Fitting a minibinder to a charged site on thymidylate kinase

A surface crowded with both acidic and basic side chains poses a chemical problem. Charged groups are already well solvated, so a binder that covers them must replace their water with suitable partners, and a charge that attracts one residue may repel its neighbor. The target here, thymidylate kinase from Acetobacteraceae, presents such a surface, interspersed with aromatic and aliphatic patches. All structures and effects on binding described here are computed predictions rather than measurements.

Target sequence: MSVAGKSPGAFITFEGGEGAGKSTQLRAVAPRLEALGYEVVATREPGGSPGAEALRELLLFGKHDLSARAEIMTHFAARCDHVDQVIRPAMEAGKIVLCDRFFDSTMAYQGYGRGEGDPALIGMIRSLINLVDLKPDLTVLFEVGLDTGHRRITARAADLSGQDAPLDRYESADRAFHARLAAGFREIADAEPERFVRISSESEDAPAITDRVVNLLKTFLEKR

Starting binder, a helical protein of 63 residues: MEFTKAERARILLERAIRKLKKAGDYASYADFVEYYQRAKTDEDYEALMDNEDFEEFIWDVFQ

Co-folded model of the target and the binder:
């Protein structure tokens, strides 16, 4: 029989591209959930356990560039240790885990973004996701418009390159990468609509978005 | 081998810029190449390790 009275734990991930406000929102949401009576563990990938932090150090400071496949596998090794040492134990203790990025980030960035949708990489990541043996109960996906960084790259790319390359070439490459990233997250979310809640960060200020996310999480957690 | 705080900042910035260049994410690396061009002393680089925007940049790049 249960230990009685304790709500079951939950695993909630925050996802999105750069400039979406994801990390700011996670930091604002965590204390709001604590004020509602939940025990919260806020964590972030790659990292979150001593072993995962050691693997993050390898990604940051390792002497050699890793192949795409090796980099992906290193992310998943860190992820497995993070799950085994921190996330699953917290959930079993009835805590709410808020995790800044998880395997959806790897699929979006390395599969669709840098991997340009290579079916071999996507298939490999899909197989690795299955091996993690833990899926988020809910994923909050923060979306931002593709034009946000556009104007800045035009002026600065000319300065940084010091090269003859046309400014529109840098602008085009940047738009293509961010378009693949946004489409990748959309494809992931469309494949699992019941797991995802999509939040547009362009239409509201940060406190309003925080209120909305807290309310969505409260409703989700109360209905379990 | 251990790195000083300034060396860690230089390594992170250089590797991040290289990684974003390969990905075609020019907007993101343009902002931080400006930091790199302005930083001249170890103290300048050490300040990056305490900068919240730099920390978030590194978290985003090494996904």
């Amino acid at each position: 029989m249960s230990v009685a009275g304790k709500s079951p734990g939950a695993f909630i991930t925050f996802e999105g591209g750069e400039g979406a406000g994801k990390s700011t929102q996670l930091r604002a949401v965590a204390p709001r959930l604590e004020a509602l009576g939940y025990e919260v563990v806020a964590t972030r990938e790659p990292g979150g356990s001593p072993g995962a932090e050691a693997l993050r150090e390898l990604l940051l400071f390792g002497k050699h560039d890793l192949s795409a496949r090796a980099e992906i596998m290193t992310h998943f090794a860190a992820r497995c240790d993070h799950v085994d040492q921190v996330i699953r134990p917290a959930m079993e203790a009835g805590k709410i885990v808020l995790c800044d990025r998880f395997f959806d980030s790897t699929m979006a960035y390395q599969g669709y973004g840098r991997g340009e949708g290579d079916p071999a990489l996507i298939g490999m990541i899909r197989s690795l996701i299955n091996l993690v043996d833990l899926k988020p109960d809910l994923t909050v996906l923060f979306e931002v418009g593709l034009d946000t960084g556009h104007r800045r790259i035009t002026a600065r790319a000319a300065d940084l390159s010091g090269q003859d390359a046309p400014l529109d070439r840098y602008e085009s490459a940047d738009r293509a990468f961010h378009a693949r990233l946004a489409a990748g997250f959309r494809e992931i979310a469309d494949a699992e609509p019941e797991r995802f809640v999509r939040i547009s960060s362009e239409s509201e200020d940060a406190p309003a978005i925080t209120d909305r996310v807290v309310n969505l999480l409260k409703t989700f957690l109360e209905k379990r | 081998m251990e790195f000083t705080k300034a060396e860690r900042a230089r390594i992170l910035l250089e590797r991040a810029i290289r990684k974003l260049k390969k990905a075609g994410d020019y907007a993101s690396y343009a902002d931080f190449v400006e930091y790199y061009q302005r930083a001249k002393t170890d103290e300048d680089y050490e300040a990056l390790m305490d900068n919240e925007d730099f920390e978030e940049f590194i978290w985003d790049v090494f996904q």

In the starting model, the binder's first helix lies against target L60 and F61. The turn at binder G24 and the beginning of the second helix meet target D174 and F177. The fourth helix and tail bring binder E56, W59, D60 and Q63 to a region containing target R27, R44, R56 and R101. Each round makes substitutions in the reference, the best binder so far, and is judged against it.

Round 1 tests Y26F/A27V, which is predicted to be severely damaging. In the reference, binder Y26 rests against target I153, Y170, A173 and D174, and A27 against target G149 and I153. Both backbones hydrogen-bond to target D174. The variant cannot be placed reliably on the enzyme. Valine's branched side chain may fit poorly at the start of this helix, but its effect cannot be separated from the loss of the tyrosine hydroxyl.

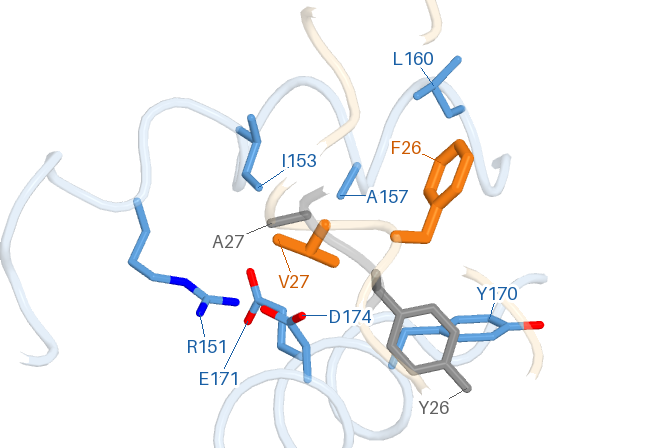
Y26F/A27V near target I153, Y170 and D174, with old side chains in gray, new ones in orange and target residues in blue. Only one of the repeated predictions is pictured each time, with dashes for its possible hydrogen bonds; the discussion ignores those that don't recur across predictions.

V61N/Q63D, in round 2, is also predicted to be severely damaging. Binder V61 only grazes target R114, whereas Q63 lies against target R101 and Y109 and bonds through its backbone to target Q110 and R114. No dependable binding mode remains. An added charge in this enclosed tail may be costly to desolvate, and asparagine may weaken the fourth helix.

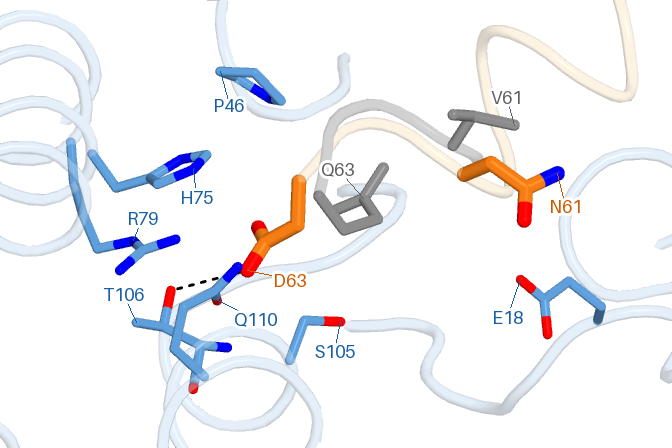
V61N/Q63D among target P46, H75, T106 and Q110.

In round 3, A30E/Q63T is predicted to be tolerated. Binder E30 gives up the contact that alanine made with target R156. T63 preserves the glutamine's contacts and adds a hydrogen bond to target R101, while the binder shifts position. A small, neutral polar residue thus appears acceptable at the tail, although gains and losses may cancel. The reference stays unchanged.

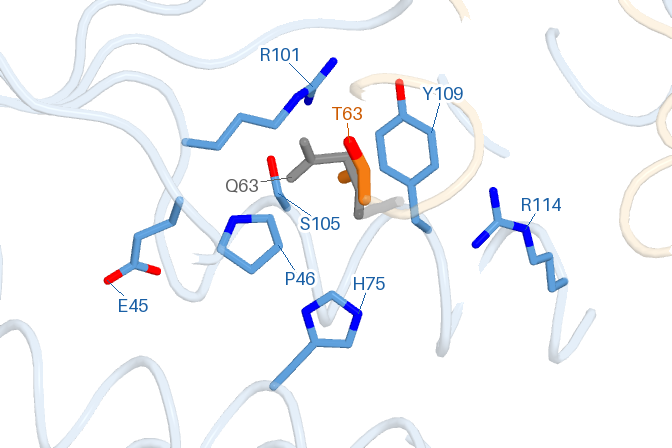
Q63T beside target R101, Y109 and R114.

Round 4 introduces D25H/E34Y/W59D, and the combination is predicted to be damaging. Binder H25 removes an acid from the vicinity of target E18 and D174, but Y34 trades a salt bridge with target R156 for contact with target L160. D59 forms a salt bridge with target R56, abandoning the tryptophan's broad contact with target R44, E45 and P46. The binder moves, and the lost packing and ion pair plausibly outweigh the gains.

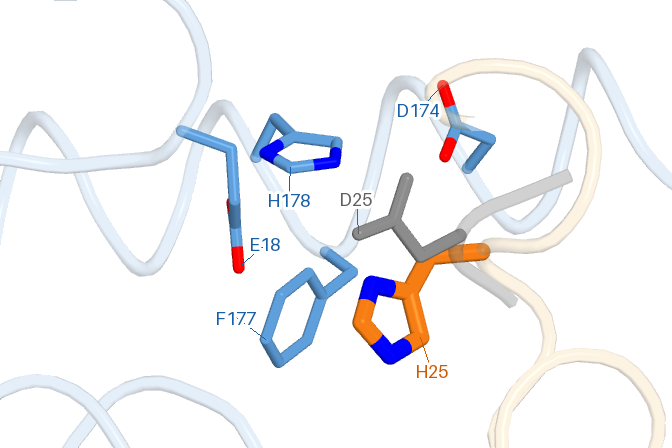
D25H near target E18, D174, F177 and H178.

K19R alone, in round 5, is predicted to be tolerated. Like lysine, arginine at this first-helix position pairs with target E71 while sitting near the positive target R114. The electrostatic compromise is the same, and a new hydrogen bond from binder Q63 to the backbone of target E45 brings no evident benefit. The reference keeps its lysine.

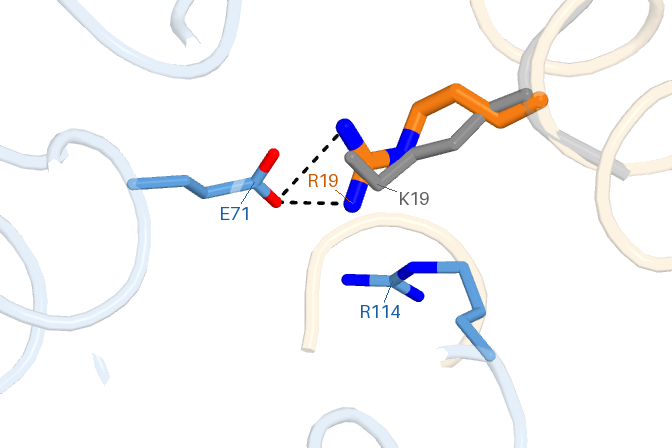
K19R with target E71 and R114.

Severe damage is predicted for K22E/D31E/E52S/D60G in round 6. Binder positions 22 and 52 have no persistent target partners before or after. E31 loses the aspartate's salt bridges to target R152 and R156, and G60 loses the bridge to target R101 and most of the contact with target E18. Binder E56 also releases target R27 and R44. Glycine may loosen the fourth helix, disturbing more than its own contacts.

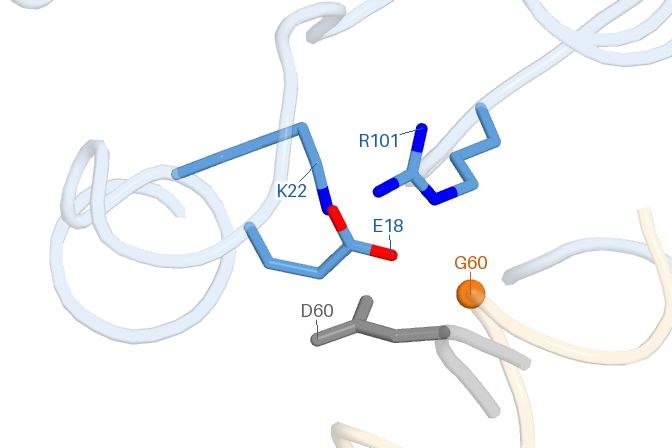
D60G near target E18, K22 and R101.

Round 7 makes the single substitution W59Y, which is predicted to be advantageous. Tyrosine covers the same target residues as tryptophan: R44, E45, P46 and R56. The smaller ring may sit more comfortably against the proline and the long charged side chains, though the unchanged partners do not establish why. Elsewhere, binder S28 and Y29 gain contacts while R15 and A27 lose some. This variant becomes the reference.

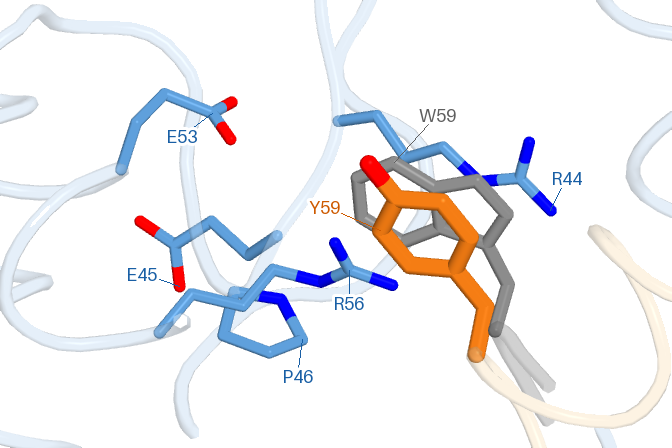
W59Y against target R44, E45, P46 and R56.

R18K/K19R follows in round 8 and is predicted to be advantageous. Binder position 18 retains its salt bridge with target D65, and position 19 its bridge with target E71. Hydrogen bonds return between binder R15 and the backbone of target L59, and between the binder A27 backbone and target D174. Since K19R made little difference earlier, R18K may matter more, but it is never tested alone. Both enter the reference.

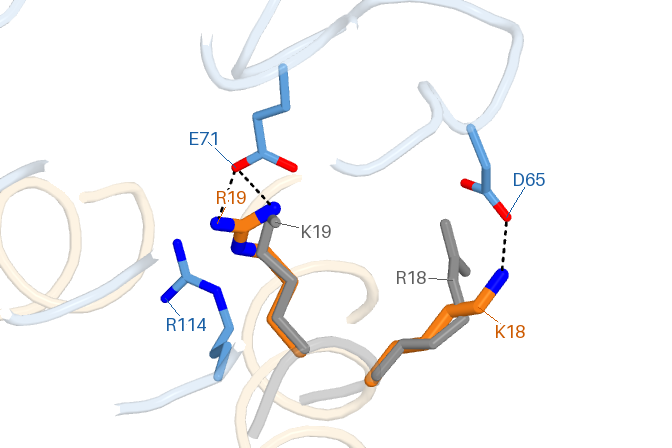
R18K/K19R with target D65, E71 and R114.

For round 9, the pair Y29W/D60R is predicted to be severely damaging. Binder W29 loses the tyrosine's contacts with target A157 and S161. Reversing the charge at position 60 replaces a salt bridge to target R101 with bridges to target E18 and D174. However, the binder shifts, and its G24 loses the backbone hydrogen bond to target D174. The new ion pairs seem to come at the expense of the overall fit.

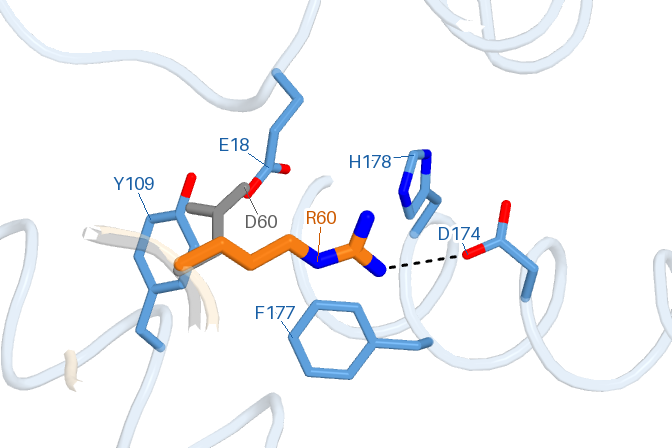
D60R near target E18, D174, F177 and H178, with the old binder superimposed on the new pose.

K21R/Y59K, in round 10, is predicted to be severely damaging as well. Binder R21 lacks the lysine's hydrogen bond to the backbone of target S161. K59 leaves the aromatic ring's patch to bond with target S23 and D100, approaching the like charge of target K22. Binder E56 loses its bridge to target R27. As in round 4, a charged residue appears to be a poor replacement for the ring.

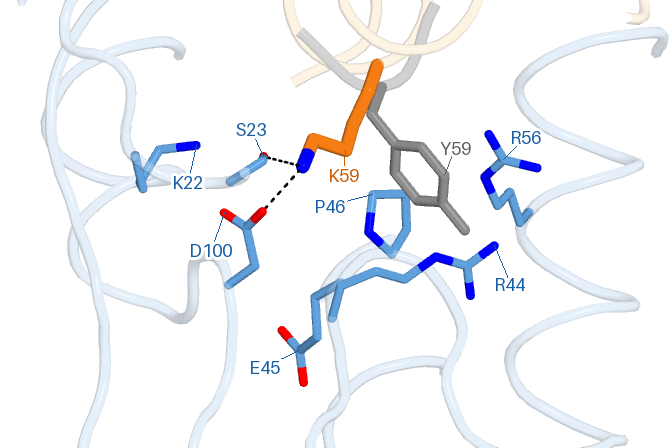
Y59K among target K22, S23, R44, P46 and D100.

Round 11 changes only G24S, yet the substitution is predicted to be severely damaging. Glycine, in the turn between the binder's first two helices, makes a backbone-to-backbone hydrogen bond with target D174. Serine loses this bond and only brushes target D174 and F177, while its binder neighbors A23 and D25 lose packing. The turn probably needs a conformation or a closeness of approach that a side chain hinders.

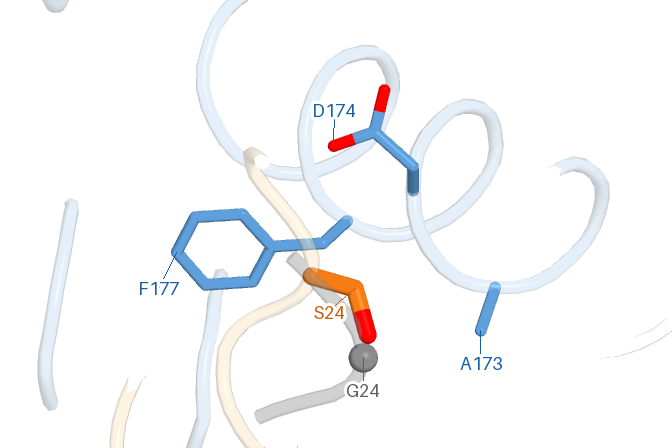
G24S beside target A173, D174 and F177.

In round 12, Y29F is predicted to be damaging. Binder Y29, on the second helix, contacts target A157 and S161 and hydrogen-bonds to the latter's backbone. Phenylalanine keeps only the packing against target S161. In this arrangement, the hydroxyl seems to help hold the ring in place.

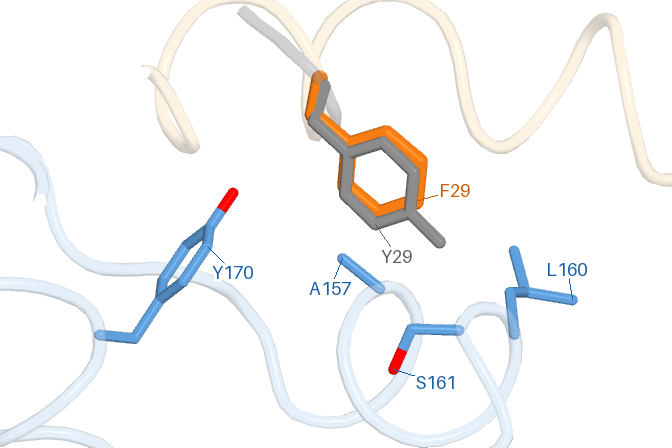
Y29F near target A157, L160, S161 and Y170.

Round 13 combines L12F/Y29V/E56G/D60A, with a severely damaging result predicted. The substitutions enlarge the binder leucine that meets target L60 and F61, remove the ring at 29, and delete the acids that pair with target R27, R44 and R101. The model no longer settles on a credible complex. With so much disturbed, no individual substitution can be blamed.

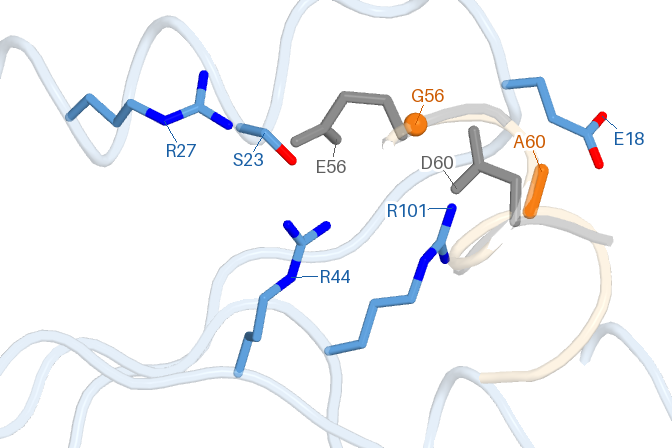
E56G/D60A near target R27, R44 and R101, with the variant superimposed on the earlier design's pose.

R15L/A23R/E56I, in round 14, is likewise predicted to be severely damaging, and the binder's placement becomes uncertain. Leucine cannot reproduce binder R15's hydrogen bonds to the backbone of target L59, L60 and G62. Isoleucine cannot pair with target R27 and R44. Arginine at 23 puts bulk and positive charge where alanine touched target R114 and F177. Any of these could contribute.

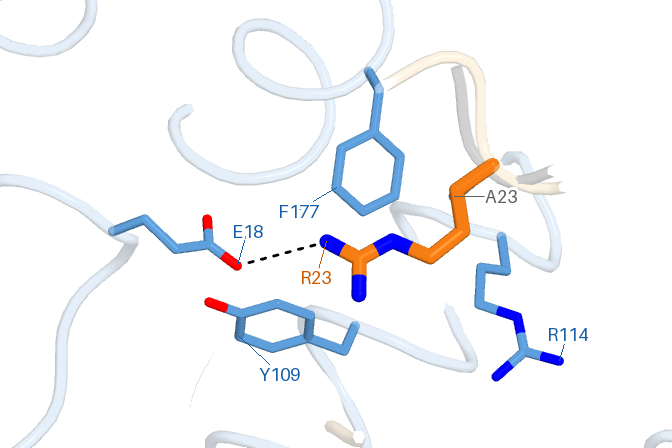
A23R near target E18, Y109, R114 and F177.

In round 15, D25R/D31E/F32K is predicted to be advantageous. Binder D25 lay near two target acids, E18 and D174. Arginine instead forms a salt bridge with target E18 and lies against target Y109 and F177. Positions 31 and 32 make no lasting target contact before or after in this background. Turning repulsion into attraction is therefore the likeliest explanation, although D25R is not isolated. All three are carried forward.

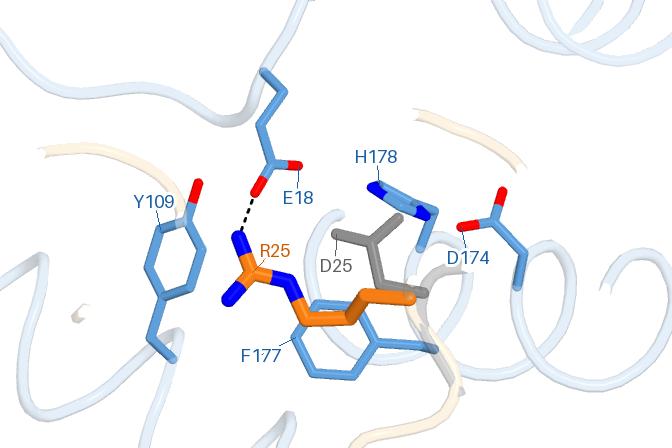
D25R among target E18, Y109, D174, F177 and H178.

Round 16 brings R19S/Y29F/V33I/N51D, a set predicted to be advantageous. Binder S19 gives up the bridge to target E71 but also ends the repulsion with target R114. By now binder Y29 faces target E18, and phenylalanine keeps that packing without the hydrogen bond. Its different surroundings may explain the contrast with round 12, or the other substitutions may offset a cost. Positions 33 and 51 stay clear of the target, and binder D60 loses its bridge to target R101. The contacts do not readily explain the gain, but the variant becomes the reference.

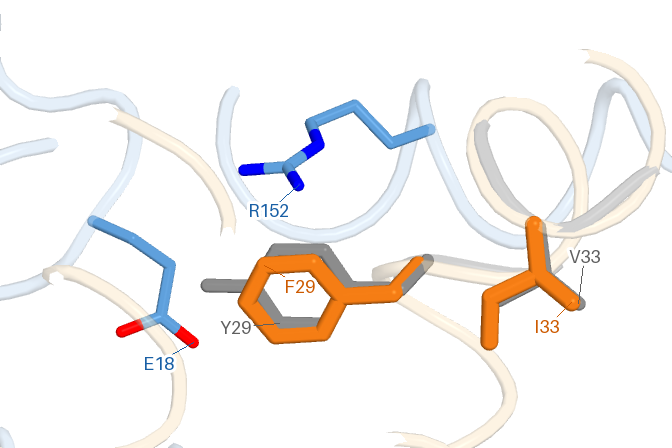
Y29F/V33I with target E18 and R152.

A23S/R25I/A27I/Y59R is predicted to be damaging in round 17. Binder S23 gains a hydrogen bond to target R114, and I27 exchanges contact with target E171 for target A157. I25 forfeits the salt bridge to target E18. R59 retains some packing and pairs with target E53, but places positive charge beside target R44 and R56, while binder E56 loses its bridge to target R44. Poorer charge matching is a plausible cause.

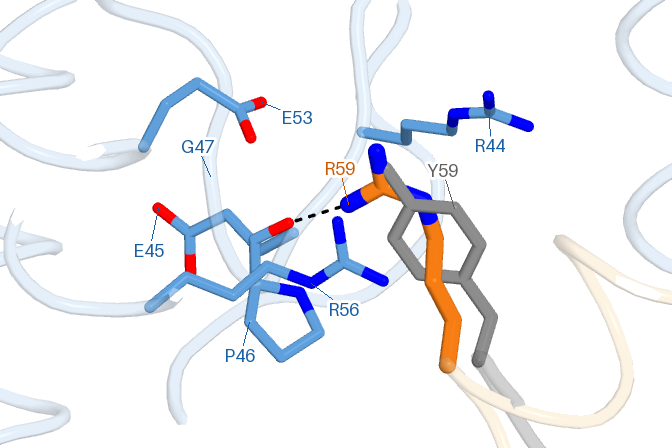
Y59R among target R44, P46, E53 and R56.

Round 18 tests M1F/E56D, and the prediction is that it is severely damaging. In the reference, binder M1 touches target F61, and E56 bridges target R27 and R44. The variant has no well-defined position on the enzyme. Aspartate keeps the charge but may be too short to reach both arginines, although the terminal phenylalanine could also be responsible.

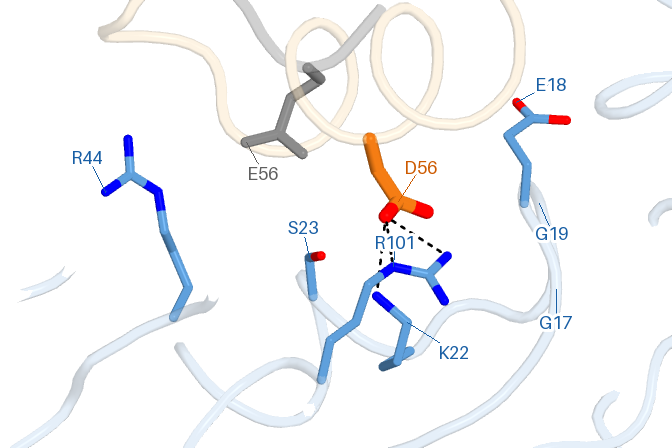
E56D near target K22, S23, R44 and R101.

The best design is the reference from round 16. Relative to the start it carries R18K/K19S/D25R/Y29F/D31E/F32K/V33I/N51D/W59Y, and it is predicted to be far better, with a confidently modelled interface.

Final binder sequence: MEFTKAERARILLERAIKSLKKAGRYASFAEKIEYYQRAKTDEDYEALMDDEDFEEFIYDVFQ

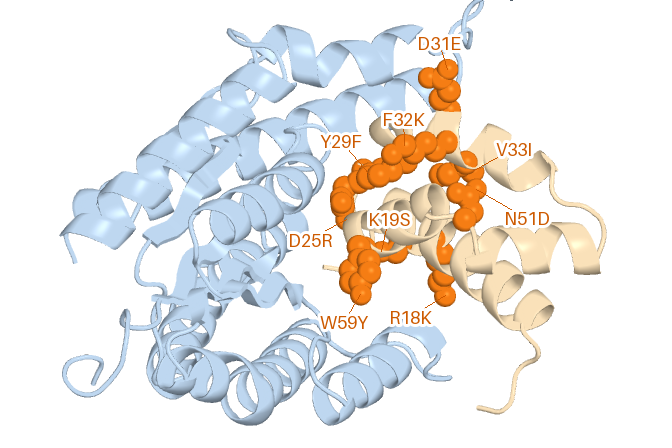
The final complex, with the target in pale blue, the binder in pale orange and side chains that differ from the start as orange spheres.

The predictions favor a binder that covers target L60 and F61 with nonpolar residues, here F3, I11 and L12, while binder R15 bonds to the adjacent target backbone. They favor glycine at binder position 24 for a close approach to target D174, and arginine at 25 to pair with target E18 and lie against target Y109 and F177. Binder Y26 and a small residue at 27 complete this patch against target Y170. On the fourth helix, they favor glutamate at 56 for target R27 and R44, tyrosine at 59 over target R44 to P46, and aspartate at 60, followed by a neutral polar residue at 63 in the tail.

The predictions argue against a side chain at binder position 24, a charged replacement for the ring at 59, and shortening or removing the acids at 56 and 60. Only the warning about position 24 rests on a substitution tested alone. New salt bridges appear to be of little use here when they displace packing or backbone hydrogen bonds.